Reading the binding site of a MerR family regulator

An arginine on one of the target's helices offers a binder both a positive charge to pair with and a long stem to lean against. It belongs to a MerR family transcriptional regulator from Brevibacterium casei, and the sequence here may be a single domain of that protein.

Target: MATTMTTAEAARAAGCSVQQVRRLETLGAIPAAERLPNGHRRFTETHVRALIAYRRLASAIGPVAALDTFISRSERSPADTAAVLGGFAAGLDAERTRALAVREMLVGLDAETDDGAESMTMSQLTHALGVPASTLRFWEDEGLVSPDRVARGATRARIYRPAAIREARITAELRAAGYRIPAVREFIDALRVHGEVDQARAALESRIEALTGRLLDLFRAAATIVEGG

Starting design, a 78-residue minibinder: MDERIRRALSQVGEILMSIAKSGGEFSDSDFERIRAIARSGGITFEEVANYLFLRFTDDEQFWEAFEEFLRFFRRKER

This is the structural model for those sequences.
Amino acid sequence: MATTMTTAEAARAAGCSVQQVRRLETLGAIPAAERLPNGHRRFTETHVRALIAYRRLASAIGPVAALDTFISRSERSPADTAAVLGGFAAGLDAERTRALAVREMLVGLDAETDDGAESMTMSQLTHALGVPASTLRFWEDEGLVSPDRVARGATRARIYRPAAIREARITAELRAAGYRIPAVREFIDALRVHGEVDQARAALESRIEALTGRLLDLFRAAATIVEGG
Amino acid sequence: MDERIRRALSQVGEILMSIAKSGGEFSDSDFERIRAIARSGGITFEEVANYLFLRFTDDEQFWEAFEEFLRFFRRKER
């Protein structure tokens, strides 16, 4: 005879709250629980495996996408389910690959004798980066690069001090690696808060580790899902 | 967490709490208000939905308002 559990026992076995088990059952993310004559829910090891797979998928792709995946699987062929899971994996791997590329860029920056570098004009910096002036002005408008203004005759010209040059170089590398402006801004803001590349690097390493863990959780959940779990 | 993001998530939570407390129906305009707040805060609509799920999963008072949001979210994002 298959062992049956209360909601509290199933929650404990799966590492979920009692309310989470009830919500997932009611929403159809896991199979309907058997009901006793008094209306109480009874769960099995099959339910516990489904709950664990949900938690792992939610860890990888977020709880709402995980919920939709579980609810919709009864309406999809196994091939369509595999395609959906494959799409999530491709997205996570792309994020991880971009983070690794940024990590390699930061190794190169540590090897440079910067900080003693001279300031640059806009013309000098655009030439050094290989970008048009309009691109550099756009980055300034987005808050990614912060030049100073200095008197030059009757006008005020932009001057890029070593910190601003570093911001522009990092921005250029992240953009070339495919990072979108909001993600680049987040990195630049973190760099400014810490004042050092080392702390930004530590945050990046933590992100790479988290993305790897999310990929592993996705594959563990996918194994259960595709095997009919 | 970016202060802009935290402010956007707080605004979305307040909208759902207001709907739940008033007994009002969740509407297309409510859904679009939430989407607009997410956009202005620089967060994806899915990130908002995940936050609300986690916030309300153990909250009996507001769960029904969140379930209605989920129904709209799943219809609109399909």

All structures and outcomes below come from computation, so they are plausible but untested by experiment.

The arginine is the target's Arg23. Polar Ser17, Gln19 and Gln20 lie nearby, followed by a hydrophobic patch of Leu24, Leu27, Pro63, Val64 and Leu67, and then acidic Asp68 and Glu75. The binder faces them with its third and fourth helices and the loop between. Each round mutates the current lead, initially the starting design, and is compared with it.

What does E60P/R74Q do to the binder's fourth helix? Prediction: the design ranks far lower, with no reliable placement on the target. Glu60 hydrogen bonds to the target's Gln19 and forms a salt bridge with Arg23, while Arg74 pairs with Asp68 and rests on Ile71. Both charges disappear together, so their separate costs are unknown.

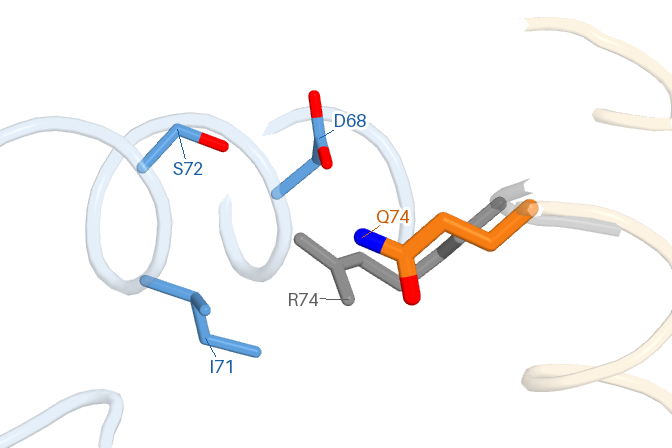
R74Q overlaid on the earlier pose near Asp68, Ile71 and Ser72, with the old side chain gray, the new one orange and target residues blue, as in all close-ups. Dashes in these pictures mark polar contacts in a single prediction; the text goes by what most predictions agree on, which may be fewer bonds.

How does F53W/T57L fare? Prediction: the modelled interface improves, making this the current lead. On the third helix, Phe53 lies against the target's Pro63 and Val64. The larger tryptophan gives up Val64 but spans Leu24, Leu27, Pro63 and Leu67. In the loop, Leu57 keeps the backbone hydrogen bond to Arg23 and adds packing against Gln20 and Arg23. Some neighbouring contacts go and others appear, but broader nonpolar coverage probably explains the pair's gain.

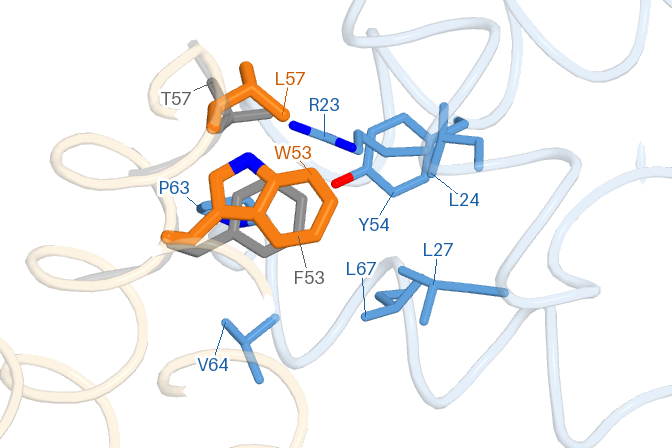
F53W/T57L with target residues including Arg23, Leu24, Leu27, Pro63 and Leu67.

What about E46N/N50Q, on the third helix? Prediction: binding is expected to be much weaker, and no dependable pose emerges. In the lead, Glu46 hydrogen bonds to the backbone of the target's Ala65. Asn50 nestles against Gly62 and Pro63 and bonds to the backbone of Val64. Glutamine's extra carbon may overshoot that backbone, though the accompanying mutation could also contribute.

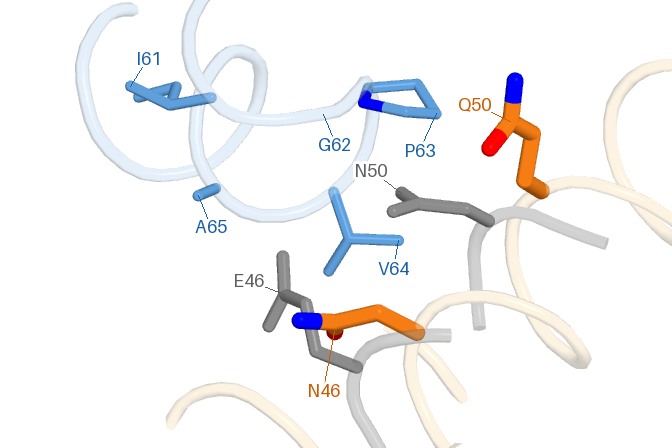
E46N/N50Q beside the target's Gly62, Pro63, Val64 and Ala65.

And E46Q by itself? Prediction: it ranks higher and becomes the current lead. Gln46 gives up the bond to the target's Ala65 and only grazes Val64 and Ala65, while the binder's Leu70 leaves Val64. These contacts do not explain the gain.

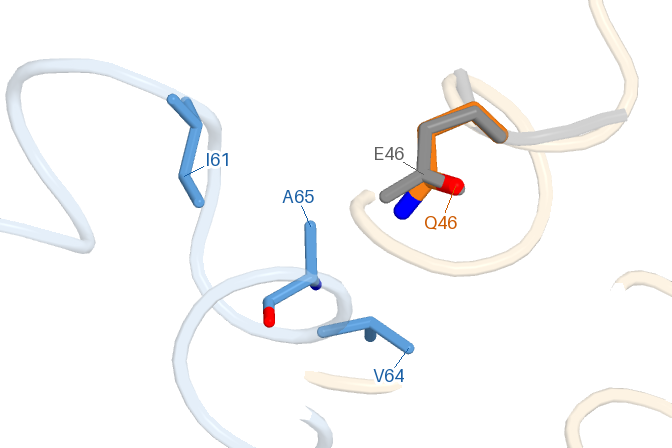
E46Q near the target's Ile61, Val64 and Ala65.

What follows from Q46S/R74D? Prediction: the modelled interface deteriorates sharply, leaving the docking uncertain. Gln46 has little contact to lose, whereas Arg74 engages the target's Asp68, Ile71 and Ser72. Aspartate would put a negative charge next to Asp68, so repulsion is a reasonable suspect, although it is not tested alone.

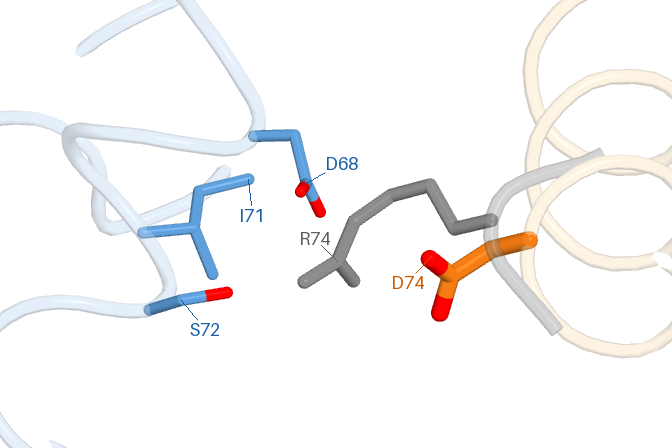
R74D overlaid on the earlier pose, with the target's Asp68, Ile71 and Ser72.

How does the fourth helix take E67R/L70G? Prediction: the variant ranks much lower and finds no convincing pose. The binder's Glu67 only brushes the target's Leu27, but Leu70 sits against Leu27 and Leu67. Glycine removes that hydrophobic side chain and tends to loosen helices, which may matter more than the charge reversal.

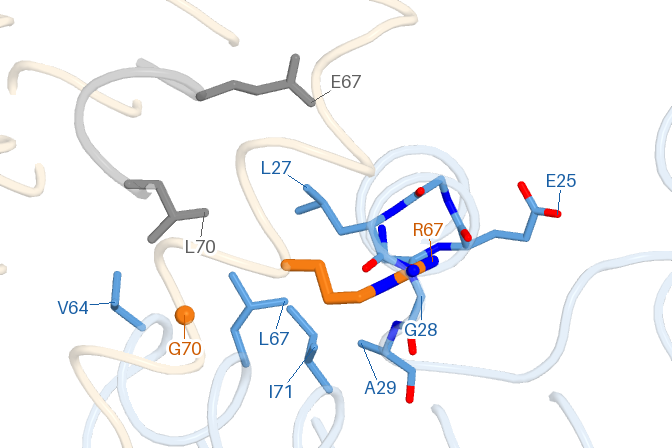
E67R/L70G overlaid on the earlier pose, near target residues including Leu27, Val64 and Leu67.

What happens when D58E/E60D swaps the lengths of two acids? Prediction: the design is expected to bind more tightly and takes over as the current lead. In the loop, Asp58 hardly reaches the target's Gln19, while the longer Glu58 lies against it and hydrogen bonds to Ser17. Asp60 preserves the Gln19 hydrogen bond and Arg23 salt bridge. Farther away, the binder's Arg78 gains a salt bridge with Glu75. The pair appears to extend the polar network without sacrificing its charge pairing.

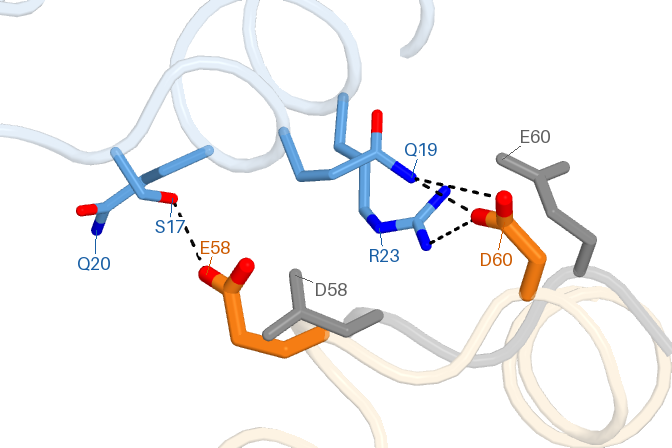
D58E/E60D with the target's Ser17, Gln19, Gln20 and Arg23.

Where does N50D/W63M land? Prediction: far lower in the ranking. Asp50 keeps the backbone bond to the target's Val64 and the contact with Pro63, but loses Gly62. On the fourth helix, Met63 still touches Arg23, as the tryptophan does. Elsewhere, Trp53 loses the target's Leu24, Glu58 loses Ser17, and Arg74 shifts its packing from Ile71 to Asp68, suggesting a wider disturbance.

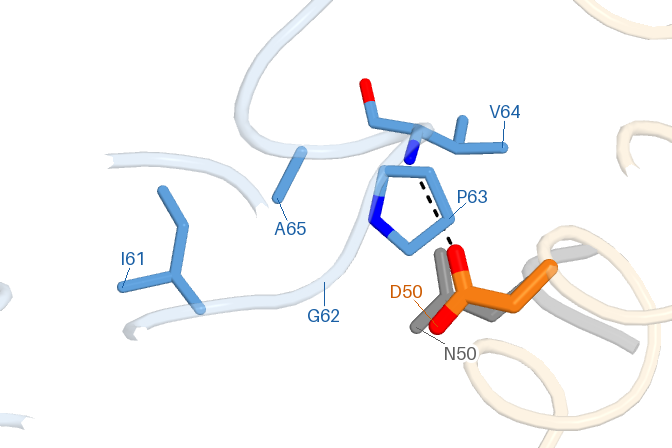
N50D beside the target's Gly62, Pro63 and Val64.

What does W63M do alone? Prediction: the modelled interface deteriorates badly, and the binder has no settled position. Trp63 lies against the target's Arg23, and a broad aromatic ring suits an arginine's stem and flat charged end. Flexible methionine probably offers poorer support. This mutation could be enough to account for the previous round.

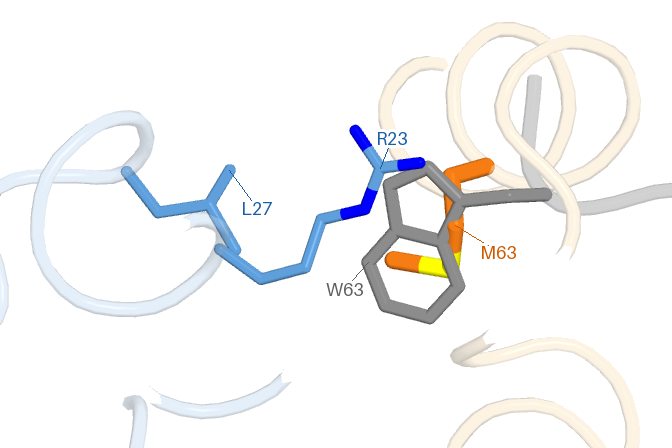
W63M near the target's Arg23 and Leu27.

What is the effect of A20G/A49G? Prediction: the design is expected to bind more weakly. Position 20, in the first helix, has no lasting target contact either way. Ala49 sets its methyl group against the target's Val64, which glycine scarcely reaches, and Trp53 also loses Leu27. Thinner packing and less stable helices are both possible causes.

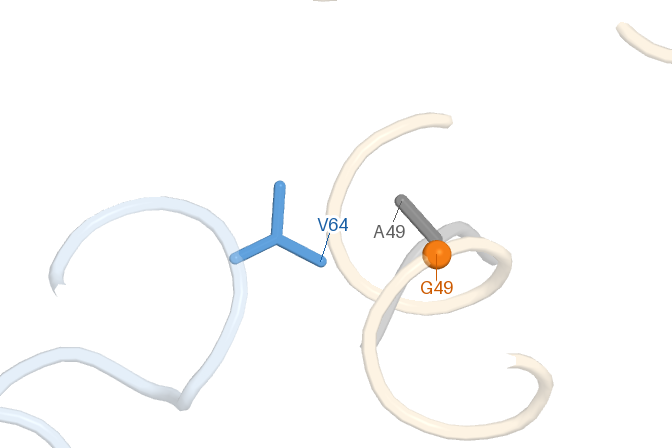
A49G next to the target's Val64.

How about S22R/F56Y? Prediction: this variant ranks far lower. Position 22, in the first helix, makes no sustained target contact before or after. At the end of the third helix, Phe56 skims the target's Arg23, and tyrosine loses even that. Leu70 moves from the target's Leu67 to Val64, and the bridge from Arg78 to Glu75 goes. These shifts do not clearly explain so large a drop.

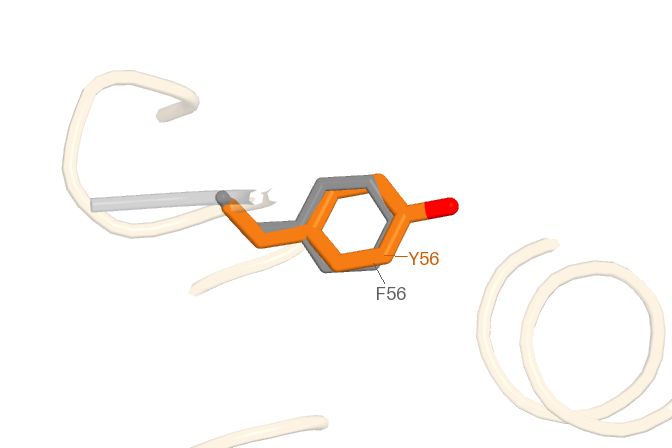
F56Y, with no target residue close enough to draw.

What does N50D do alone? Prediction: the ranking is essentially unchanged, and the lead stays. Aspartate has nearly the shape of asparagine and keeps its contacts with the target's Gly62, Pro63 and Val64 backbone. This points further to Met63 as the trouble in N50D/W63M.

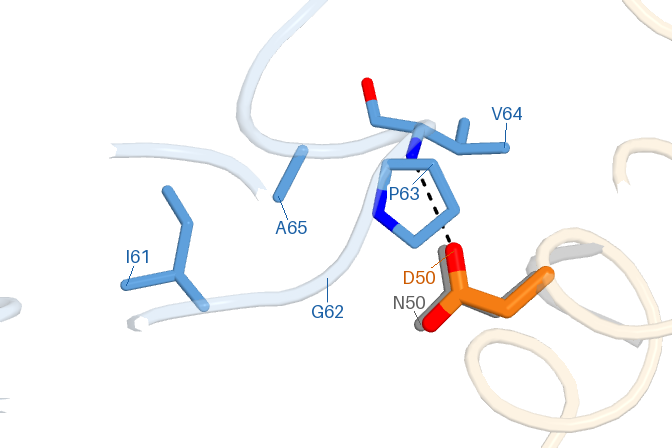
N50D with the target's Gly62, Pro63 and Val64.

How does Q46L/F73W compare? Prediction: the modelled interface is about as good as before, so neither mutation is kept. Leu46 turns a glancing touch into packing against the target's Val64 and Ala65. On the fourth helix, Trp73 retains phenylalanine's contact with Val64 and adds Asp68. More contact does not automatically mean a better design.

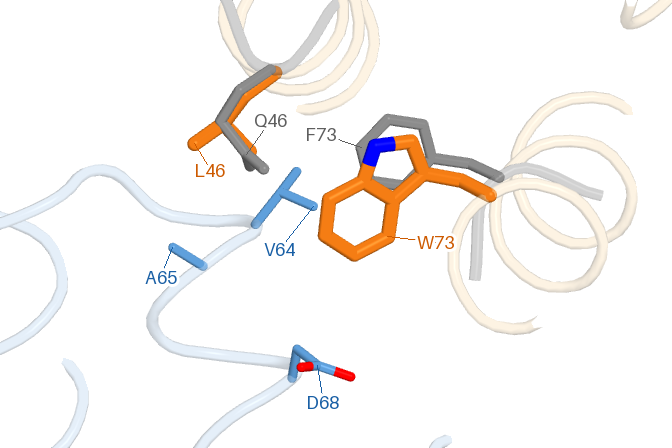
Q46L/F73W around the target's Val64, Ala65 and Asp68.

What comes of N50M? Prediction: much weaker binding is expected, with no trustworthy pose. Methionine is longer than asparagine and lacks the side-chain oxygen that can accept a hydrogen bond from the target's Val64 backbone. Taken with the aspartate and glutamine variants, this suggests that position 50 needs to be both short and polar.

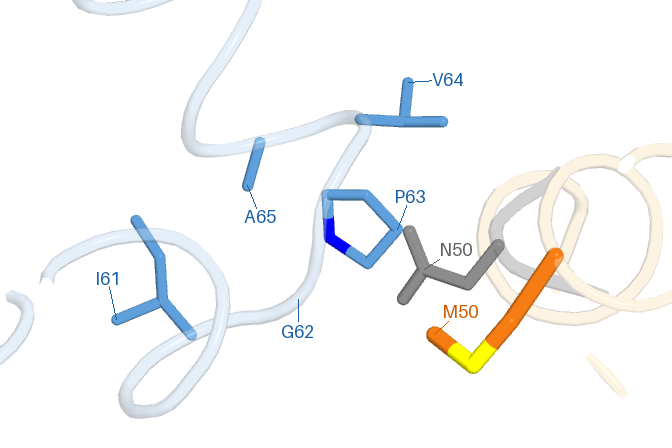
N50M overlaid on the earlier pose, by the target's Gly62, Pro63 and Val64.

What is the result of W53V/W63H? Prediction: the design ranks much lower and cannot be placed with confidence. Valine is probably too small to cover the target's Leu24, Leu27, Pro63 and Leu67 as Trp53 does. Histidine offers Arg23 a smaller, more polar ring than Trp63. Either change could be responsible.

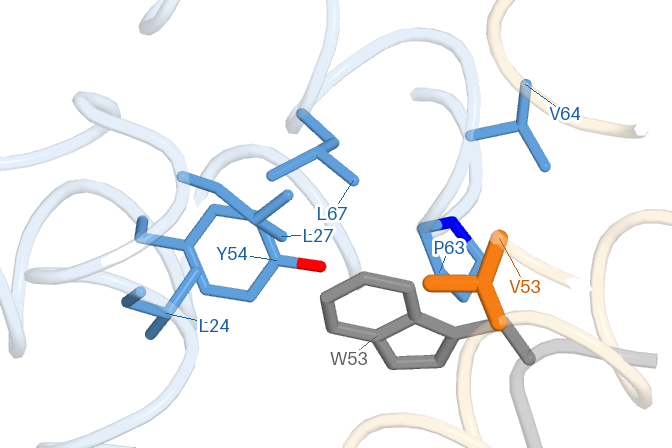
W53V among target residues including Leu24, Leu27, Pro63 and Leu67.

What does D2S do at the binder's N-terminus? Prediction: the ranking holds about level, and the lead is retained. Neither side chain has a persistent contact with the target, which fits the indifference.

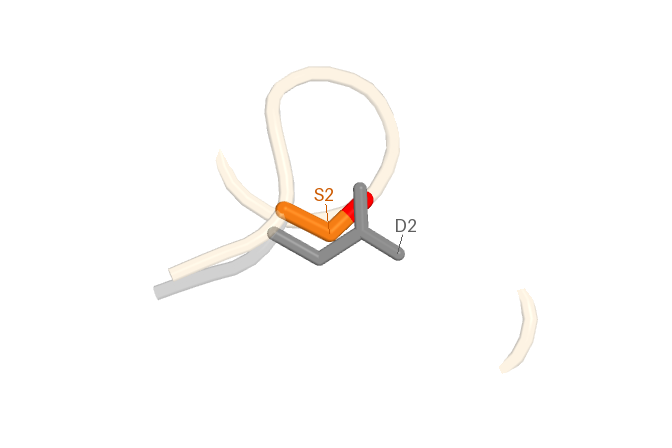
D2S, with no target residue near enough to show.

And L54E, on the third helix? Prediction: the modelled interface is much the same, so the mutation is not carried forward. Leu54 has no regular target contact in the lead, and glutamate merely brushes Pro63. The bridge from Arg78 to the target's Glu75 disappears, suggesting that it is dispensable.

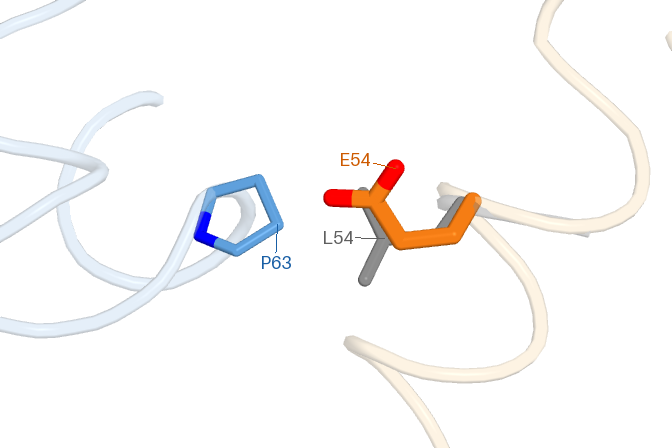
L54E beside the target's Pro63.

The best design overall is the lead from round 7, carrying E46Q/F53W/T57L/D58E/E60D. It ranks far higher than the starting design, and its interface is predicted with confidence.

Final design: MDERIRRALSQVGEILMSIAKSGGEFSDSDFERIRAIARSGGITFQEVANYLWLRFLEDDQFWEAFEEFLRFFRRKER

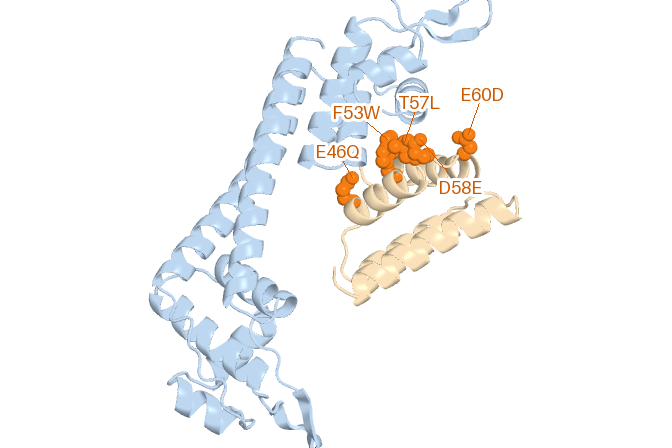
The whole final complex, with the target pale blue, the binder pale orange and side chains that differ from the start as orange spheres.

The predictions favor a binder that covers the target's hydrophobic patch with a large aromatic at 53 and a leucine at 70, while Ala49 and Phe73 meet Val64. Position 50 needs a short hydrogen bond acceptor, asparagine or aspartate, for the Val64 backbone. The target's Arg23 is best served by tryptophan at 63, leucine at 57 and an acid at 60, with Glu58 reaching Ser17 and Gln19. Arginine at 74 complements the target's Asp68, and glutamine is favored over glutamate at 46.

The clearest things to avoid are methionine at 50 or 63. Paired mutations also warn against shrinking Trp53, putting glycine in the contact helices, and removing the charges at 60 and 74. Binder positions 2 and 54 appear more forgiving.